# Tuning a nanobody against an archaeal HAD family hydrolase

The target is a HAD family hydrolase from Euryarchaeota, possibly a single domain of the full protein.

Target sequence: MRPAIFFDLTHTLLEKVNGQYYLYSDALETLKALRERGYRLGVISNLSEEVTVDEVHSFLEECRIASFIDPHLIVLSSEHPENIKKPDKRIFDRALEKSGLVKAENKAIFVTEEHEHILAARSYGWRAILKRNWGECQPEDGECVLSLTGLLILL

Starting nanobody (VHH): QVQLQESGGGLVQAGGSLRLSCAASGTIGSIINMGWYRQAPGKEREFVAAITESGSPDYADSVKGRFTISRDNAKNTVYLQMNSLKPEDTAVYYCAVGIRHRDTGLAYIYWGQGTQVTVSS

Predicted structure:
Amino acid sequence: MRPAIFFDLTHTLLEKVNGQYYLYSDALETLKALRERGYRLGVISNLSEEVTVDEVHSFLEECRIASFIDPHLIVLSSEHPENIKKPDKRIFDRALEKSGLVKAENKAIFVTEEHEHILAARSYGWRAILKRNWGECQPEDGECVLSLTGLLILL
Amino acid sequence: QVQLQESGGGLVQAGGSLRLSCAASGTIGSIINMGWYRQAPGKEREFVAAITESGSPDYADSVKGRFTISRDNAKNTVYLQMNSLKPEDTAVYYCAVGIRHRDTGLAYIYWGQGTQVTVSS
């Protein structure tokens, strides 16, 4: 099974400013390059109960990242009947199920800026890479990048 | 301790060529991917190119067709051939090397000290 990389959305791939979404400037080239390297690309995102699945799918197309993301590997808290959110193990287990993986074993990779979610994913056996939006990577961060293109050096 | 030795920078006329090299030594694990970033005065460091362990390259749009990245795994060295240089390419170029640590299995990016490339019009 080809390895899969799951991204957080806000503060990782994109930002929301005044109701509008903007990609980080290196997001498209990074996603394209990772896909060309054979990675399956997905999303794990927490949503407020007011944000619909259709709205999320629509803004992925608007940001032009939908073509790089496997629609089957989109895992949203609002899609689950119990509204299960990161860092709950069950949303990560759902991502493994959707990707056809039994265990992460370095075949499931999670990328986010939220340190608490990084620690949780690692405790569940995932490879997790912290994206710092400011400052420098620290030894206690484990695997860490300062920009999305850093994934092209690590992966 | 990991050491990155960069070379090949300098001053060149627009339209000219330079070749950068970066050799990694003293590694505490296995080298994964290697790449180049650059930083012009007053700007953020930006991605230029990367090359995988198996030799698959990636380029920033601004350098596609002009720059070629390659590596020699026997020498743990990455190269950047820069052709058709423009004044906009003027920057400090940094080598970036991914190393998976033998003891932890974690991968980290190591950075060179930088080499100046100046393209005059």

The site takes in the target's helical stretch from Glu29 to Arg37, its C-terminal helix around Thr149 to Leu154, and the preceding loop containing Glu143. Numbering runs sequentially along each chain, with no antibody scheme.

Every structure and binding effect here is a computational prediction, not a measurement. Each round makes swaps in the template, meaning the best design so far, and is judged against it.

## Round 1: Ser54Gly + Asp103Ser

Neither the nanobody's Ser54 (CDR2) nor its Asp103 (CDR3) has a steady target contact. With both swapped, predicted binding is up sharply over the starting design, and this becomes the template.

The new residues make no steady contact either. Glycine may let CDR2 settle more comfortably, but the contacts don't explain the gain, and neither swap can claim it alone.

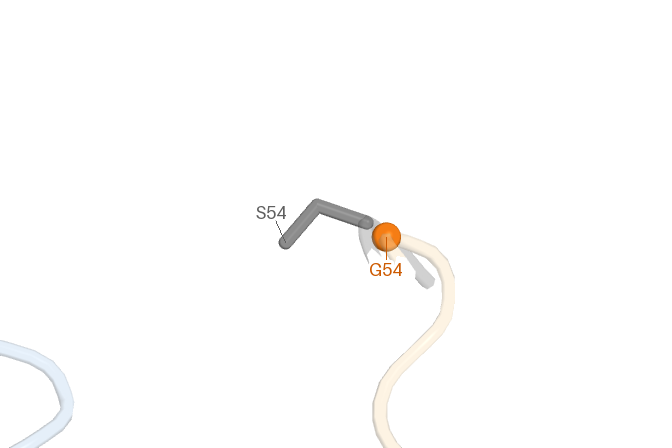
Ser54Gly, with no target residue close enough to draw; close-ups show old side chains in gray, new ones in orange and target residues in blue. Each close-up shows one of several predicted models, with close polar atoms joined by dashes; some don't hold up in repeat predictions, and the text doesn't count them.

## Round 2: Arg100Glu

Arg100 in CDR3 sits near the target's Arg127, a like charge. Incorporating Arg100Glu is predicted to reduce affinity greatly, so the template stays.

Glu100 finds no steady partner. Elsewhere, the binder's Asn33 gains a hydrogen bond to the backbone of target Ile153, while its Asp58 comes off target Ala33. Reversing a charge evidently doesn't guarantee a salt bridge.

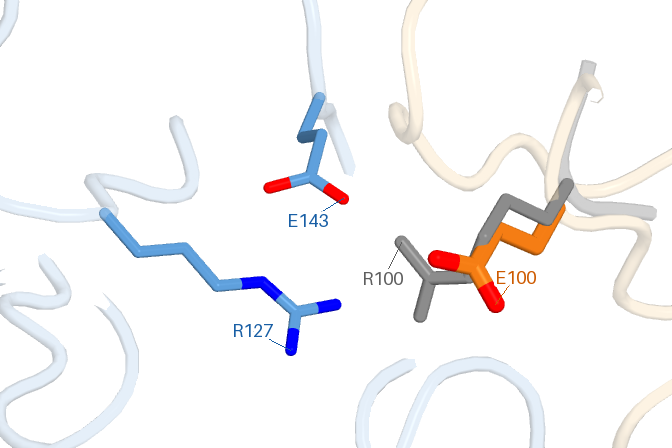
Arg100Glu with target Arg127 and Glu143.

## Round 3: His101Asp

His101 in CDR3 has no consistent contact with the target. The His101Asp variant shows much poorer predicted binding and is dropped.

The model can no longer place the nanobody reliably. No direct contact accounts for this, though the histidine may help shape the loop.

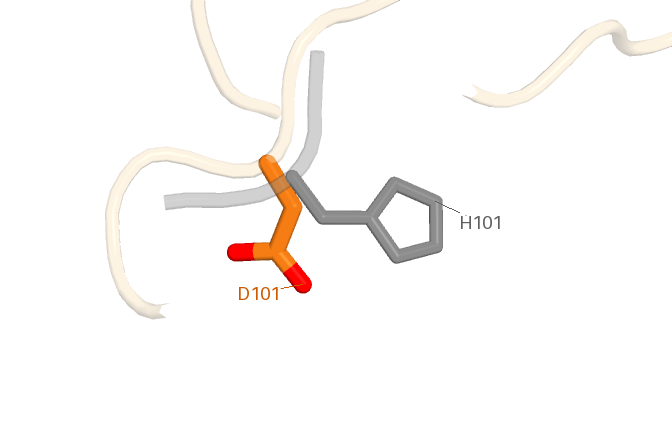
His101Asp overlaid on the template's pose, with no target residue in range.

## Round 4: Met34Ile

Met34 in CDR1 only grazes target Ile153. Met34Ile is a large loss for predicted binding, and the methionine stays.

No dependable complex emerges. This position usually points into the nanobody's core, where a β-branched side chain could disturb the support for nearby interface residues.

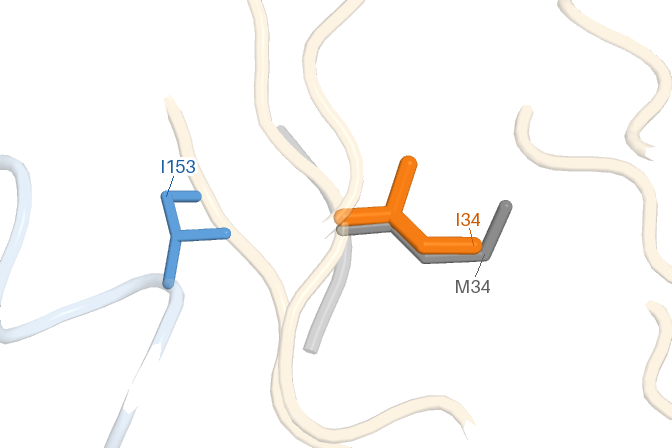
Met34Ile overlaid on the template's pose, beside target Ile153.

## Round 5: Gly35Lys

Gly35, at the end of CDR1, lightly touches target Ile153. With Gly35Lys on the binder, computed binding is far down against the template, which is kept.

The docking becomes uncertain. Glycine probably leaves room for the target's hydrophobic helix, whereas lysine puts both bulk and charge in its way.

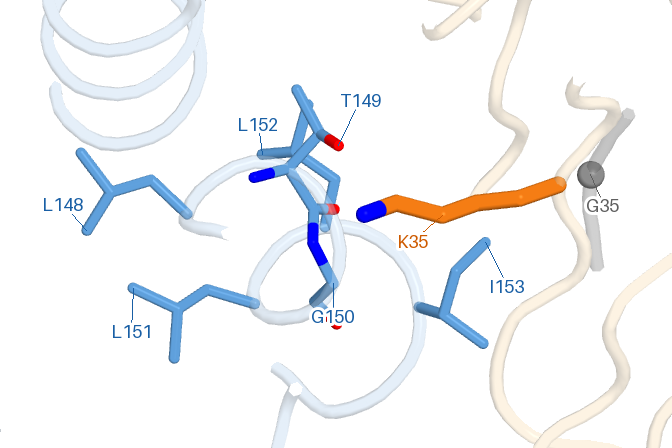
Gly35Lys overlaid on the template's pose, with target Leu148 through Ile153.

## Round 6: Glu53Arg + His101Asn + Ser103Glu

Glu53 in CDR2 and His101 and Ser103 in CDR3 all lack steady target contacts. Incorporating these swaps is expected to cut affinity heavily, so none is kept.

The replacements don't engage the target either, leaving the drop unexplained. Losing His101 again is suggestive, but the other swaps could be responsible.

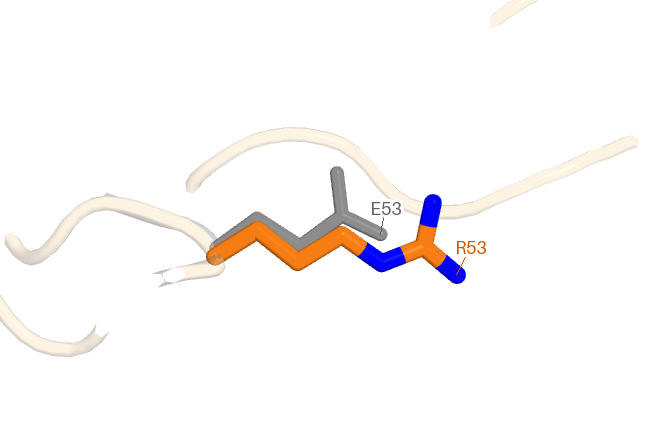
Glu53Arg, with no target residue near enough to show.

## Round 7: Val97Ala

Val97, at the base of CDR3, brushes target Ile153. The Val97Ala variant shows far poorer modelled binding and is set aside.

Ala97 has no steady contact, and the neighbouring Ala96 stops packing against Ile153. Valine likely braces this strand against the helix.

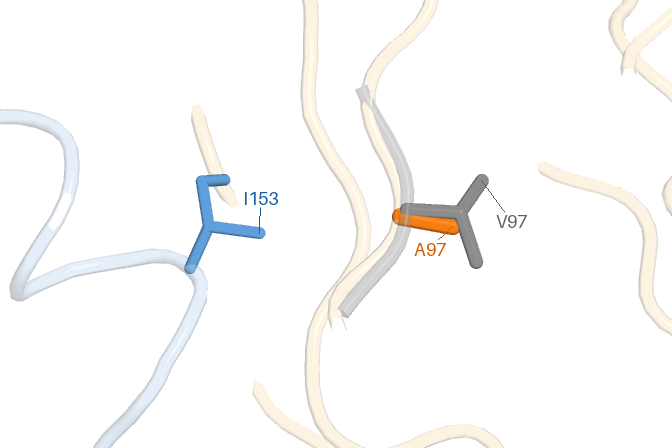
Val97Ala with target Ile153.

## Round 8: Asn33Phe + Gly98Tyr + Tyr108Thr

Asn33 in CDR1 hydrogen-bonds to the backbone of target Leu152 and rests against Ile153. In CDR3, Gly98 grazes Ile153, and Tyr108 skims target Pro139, Gly142 and Leu154. The combination is a major predicted loss for binding, and the template stands.

There is no trustworthy pose to inspect. Phenylalanine cannot make asparagine's side-chain hydrogen bond, and the new rings may crowd Ile153, but the effects can't be separated.

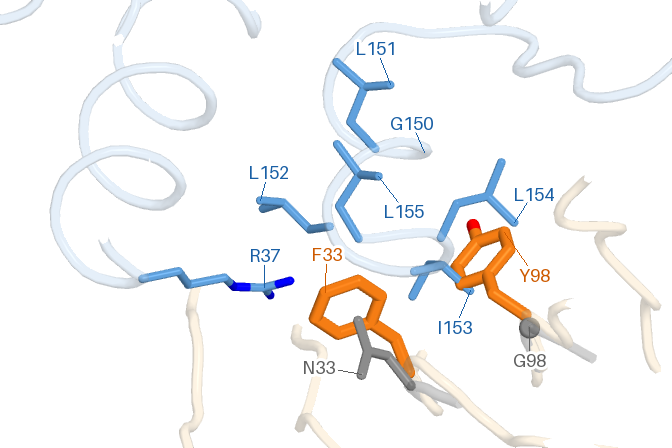
Asn33Phe + Gly98Tyr overlaid on the template's pose, with target Arg37 and Gly150 through Leu155.

## Round 9: Tyr108Ile

This swap changes only Tyr108, with its light contacts to target Pro139, Gly142 and Leu154. Predicted binding is down against the template, so tyrosine stays.

The nanobody docks differently, with Ile108 against target Leu23 and Ser25. The ring may help hold the original orientation despite touching so lightly.

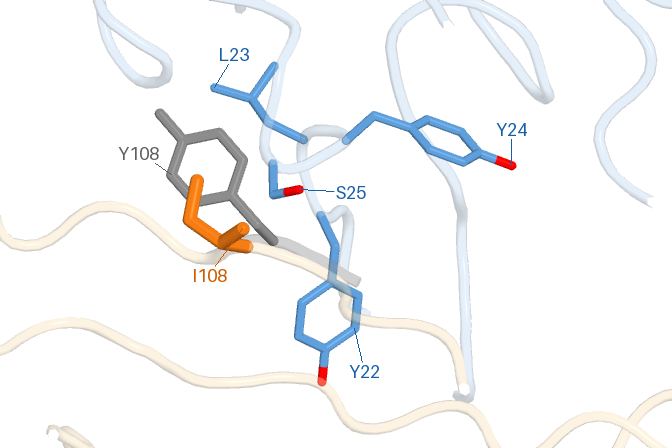
Tyr108Ile with target Tyr22 through Ser25, the template superimposed on the variant's pose.

## Round 10: Asp58Glu

Asp58 in CDR2 forms a salt bridge with target Arg37, packs against Ala33 and lies near the like-charged Glu36. Incorporating Asp58Glu is predicted to reduce affinity sharply, and it is not kept.

No convincing placement results. The longer side chain may bring its charge too near the target's Glu29 or Glu36, or spoil the salt bridge's geometry.

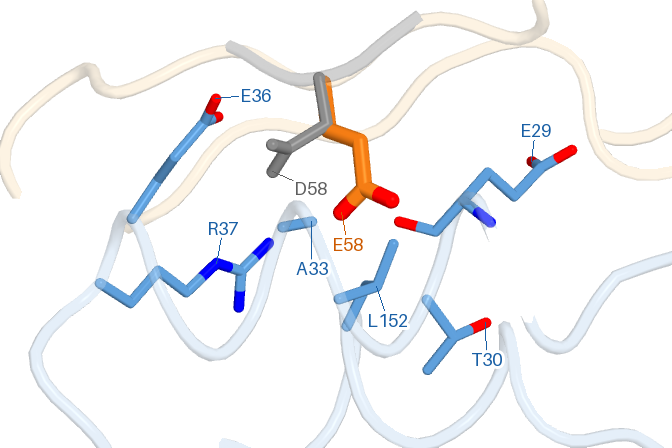
Asp58Glu overlaid on the template's pose, with target Glu29, Ala33, Glu36, Arg37 and Leu152.

## Round 11: Ile32Trp + Ala96Val + Val97Leu

Ile32 in CDR1 brushes target Ile153 and Leu154. In CDR3, Ala96 packs against Ile153 and Val97 grazes it. This variant shows much poorer predicted binding and is discarded.

Its pose is unresolved. Every swap adds bulk near Ile153, so overfilling is plausible, though no single one can be blamed.

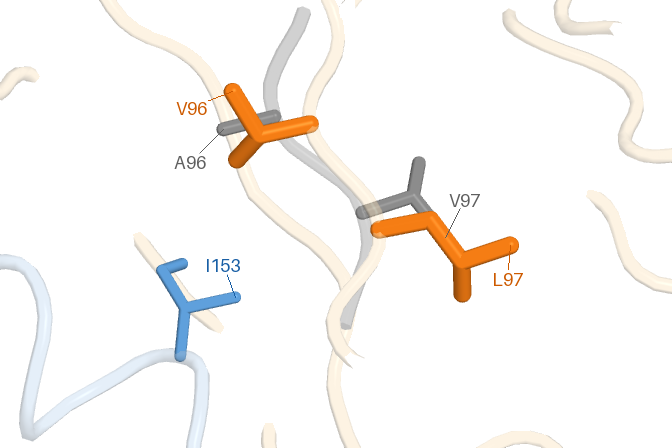
Ala96Val + Val97Leu with target Ile153.

## Round 12: Arg100Lys

Here Arg100, near target Arg127, is replaced by another positive residue. Arg100Lys is a large loss for computed binding, so arginine remains.

Lys100 makes no steady contact. Since lysine and glutamate both fare badly, charge alone isn't the explanation. Arginine's guanidinium group may help organize CDR3.

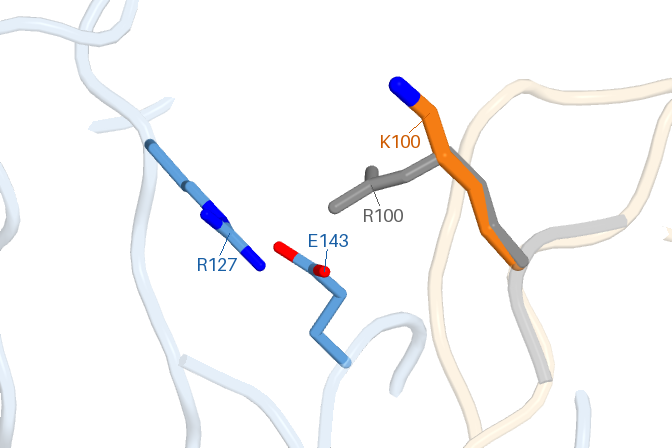
Arg100Lys with target Arg127 and Glu143.

## Round 13: Asn33Ile + Gly98Tyr + Arg100Trp

These swaps replace Asn33, which holds target Leu152 and Ile153, along with Gly98 beside Ile153 and Arg100 near target Arg127. Predicted binding is far below the template's, and none carries forward.

The model settles on no clear pose. As in round 8, Asn33's hydrogen bond is removed while Gly98 grows, and replacing Arg100 is a further suspect.

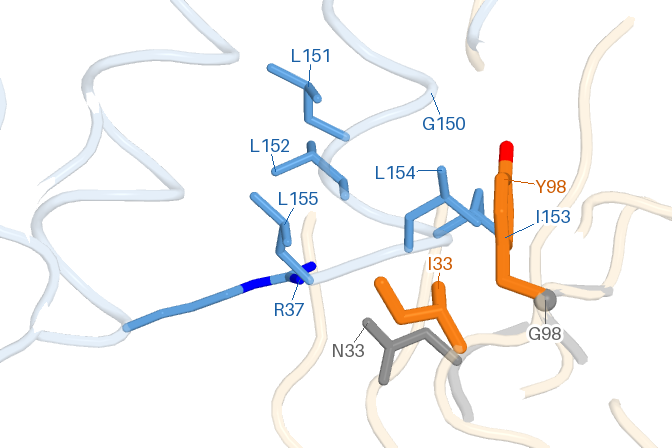
Asn33Ile + Gly98Tyr overlaid on the template's pose, with target Arg37 and Gly150 through Leu155.

## Round 14: Gly35Leu + Ala50Lys + Ile109Val

Gly35 grazes target Ile153, and Ala50 in CDR2 lightly touches Arg37, Leu152 and Ile153. Ile109 in CDR3 packs against target Gly150, Ile153 and Leu154. Incorporating the set is expected to reduce affinity greatly, leaving the template unchanged.

The complex is again uncertain. Crowding at 35 would fit round 5, but lysine near Arg37 or thinner packing at 109 could also contribute.

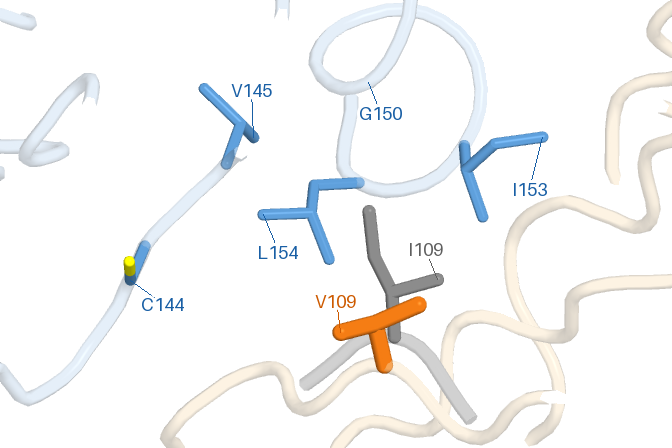
Ile109Val overlaid on the template's pose, with target Cys144, Val145, Gly150, Ile153 and Leu154.

## Round 15: Asp58Tyr

The binder's Asp58 sits on target Ala33, between its salt-bridge partner Arg37 and the like-charged Glu36. The Asp58Tyr variant shows better predicted binding and becomes the template.

Tyr58 packs against target Glu29, Ala33 and Leu152 and hydrogen-bonds to Glu29's backbone. Covering this patch with a ring, and removing a charge near Glu36, apparently outweighs the lost salt bridge. Glutamate offered neither advantage.

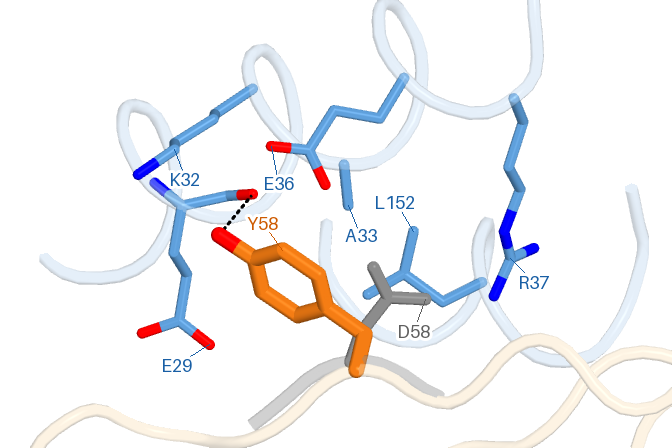
Asp58Tyr with target Glu29, Lys32, Ala33, Glu36, Arg37 and Leu152.

## Round 16: Tyr58Phe + Ser103Asp + Ala107Thr

Tyr58 has the packing and hydrogen bond just described, Ser103 has no steady contact, and the backbone of Ala107 in CDR3 hydrogen-bonds to target Glu143. The combination is a predicted gain for binding and becomes the template.

Phe58 keeps the ring's packing without the hydrogen bond, suggesting that the hydroxyl is dispensable. Thr107 keeps the bond to Glu143 and adds packing against target Leu154. Asp103, the starting residue restored, has no steady contact, and Arg100 no longer sits near target Arg127. The added packing and eased repulsion could both help, but no swap is isolated.

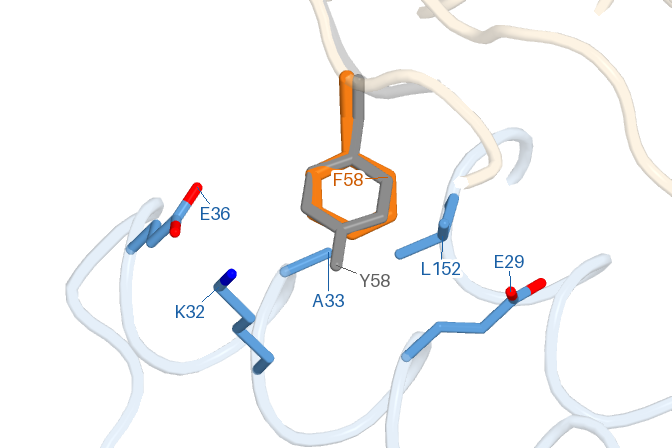
Tyr58Phe with target Glu29, Lys32, Ala33, Glu36 and Leu152.

## What this target wants from a binder

The best design overall comes from round 16 and carries Ser54Gly + Asp58Phe + Ala107Thr. Its predicted binding is far better than the start's, and its modelled interface is confident.

Final sequence: QVQLQESGGGLVQAGGSLRLSCAASGTIGSIINMGWYRQAPGKEREFVAAITEGGSPFYADSVKGRFTISRDNAKNTVYLQMNSLKPEDTAVYYCAVGIRHRDTGLTYIYWGQGTQVTVSS

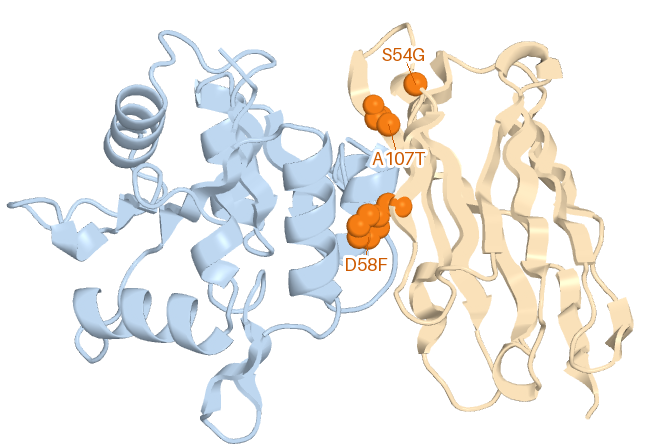
The final complex, with the target pale blue, the binder pale orange and side chains that differ from the start as orange spheres.

The predictions favor a close fit around the target's C-terminal helix. The binder's Asn33 and framework Tyr37 supply hydrogen bonds to its backbone, while Phe47, Ala96 and Ile109 provide hydrophobic packing. On one side, an aromatic ring at 58 covers target Glu29, Ala33 and Leu152, with Thr52 against Arg37. On the other, Leu106, Thr107 and Tyr108 lie along the target's Gly142–Glu143 loop, with Thr107 also reaching Leu154.

They also favor keeping the binder's Met34, Gly35, Val97, Arg100, His101 and Tyr108, even though these contact the target lightly or not at all. Gly54 is worth retaining, although it is never tested alone. The predictions argue against added bulk around target Ile153, a longer acid at binder position 58, and assuming that a conservative swap is harmless.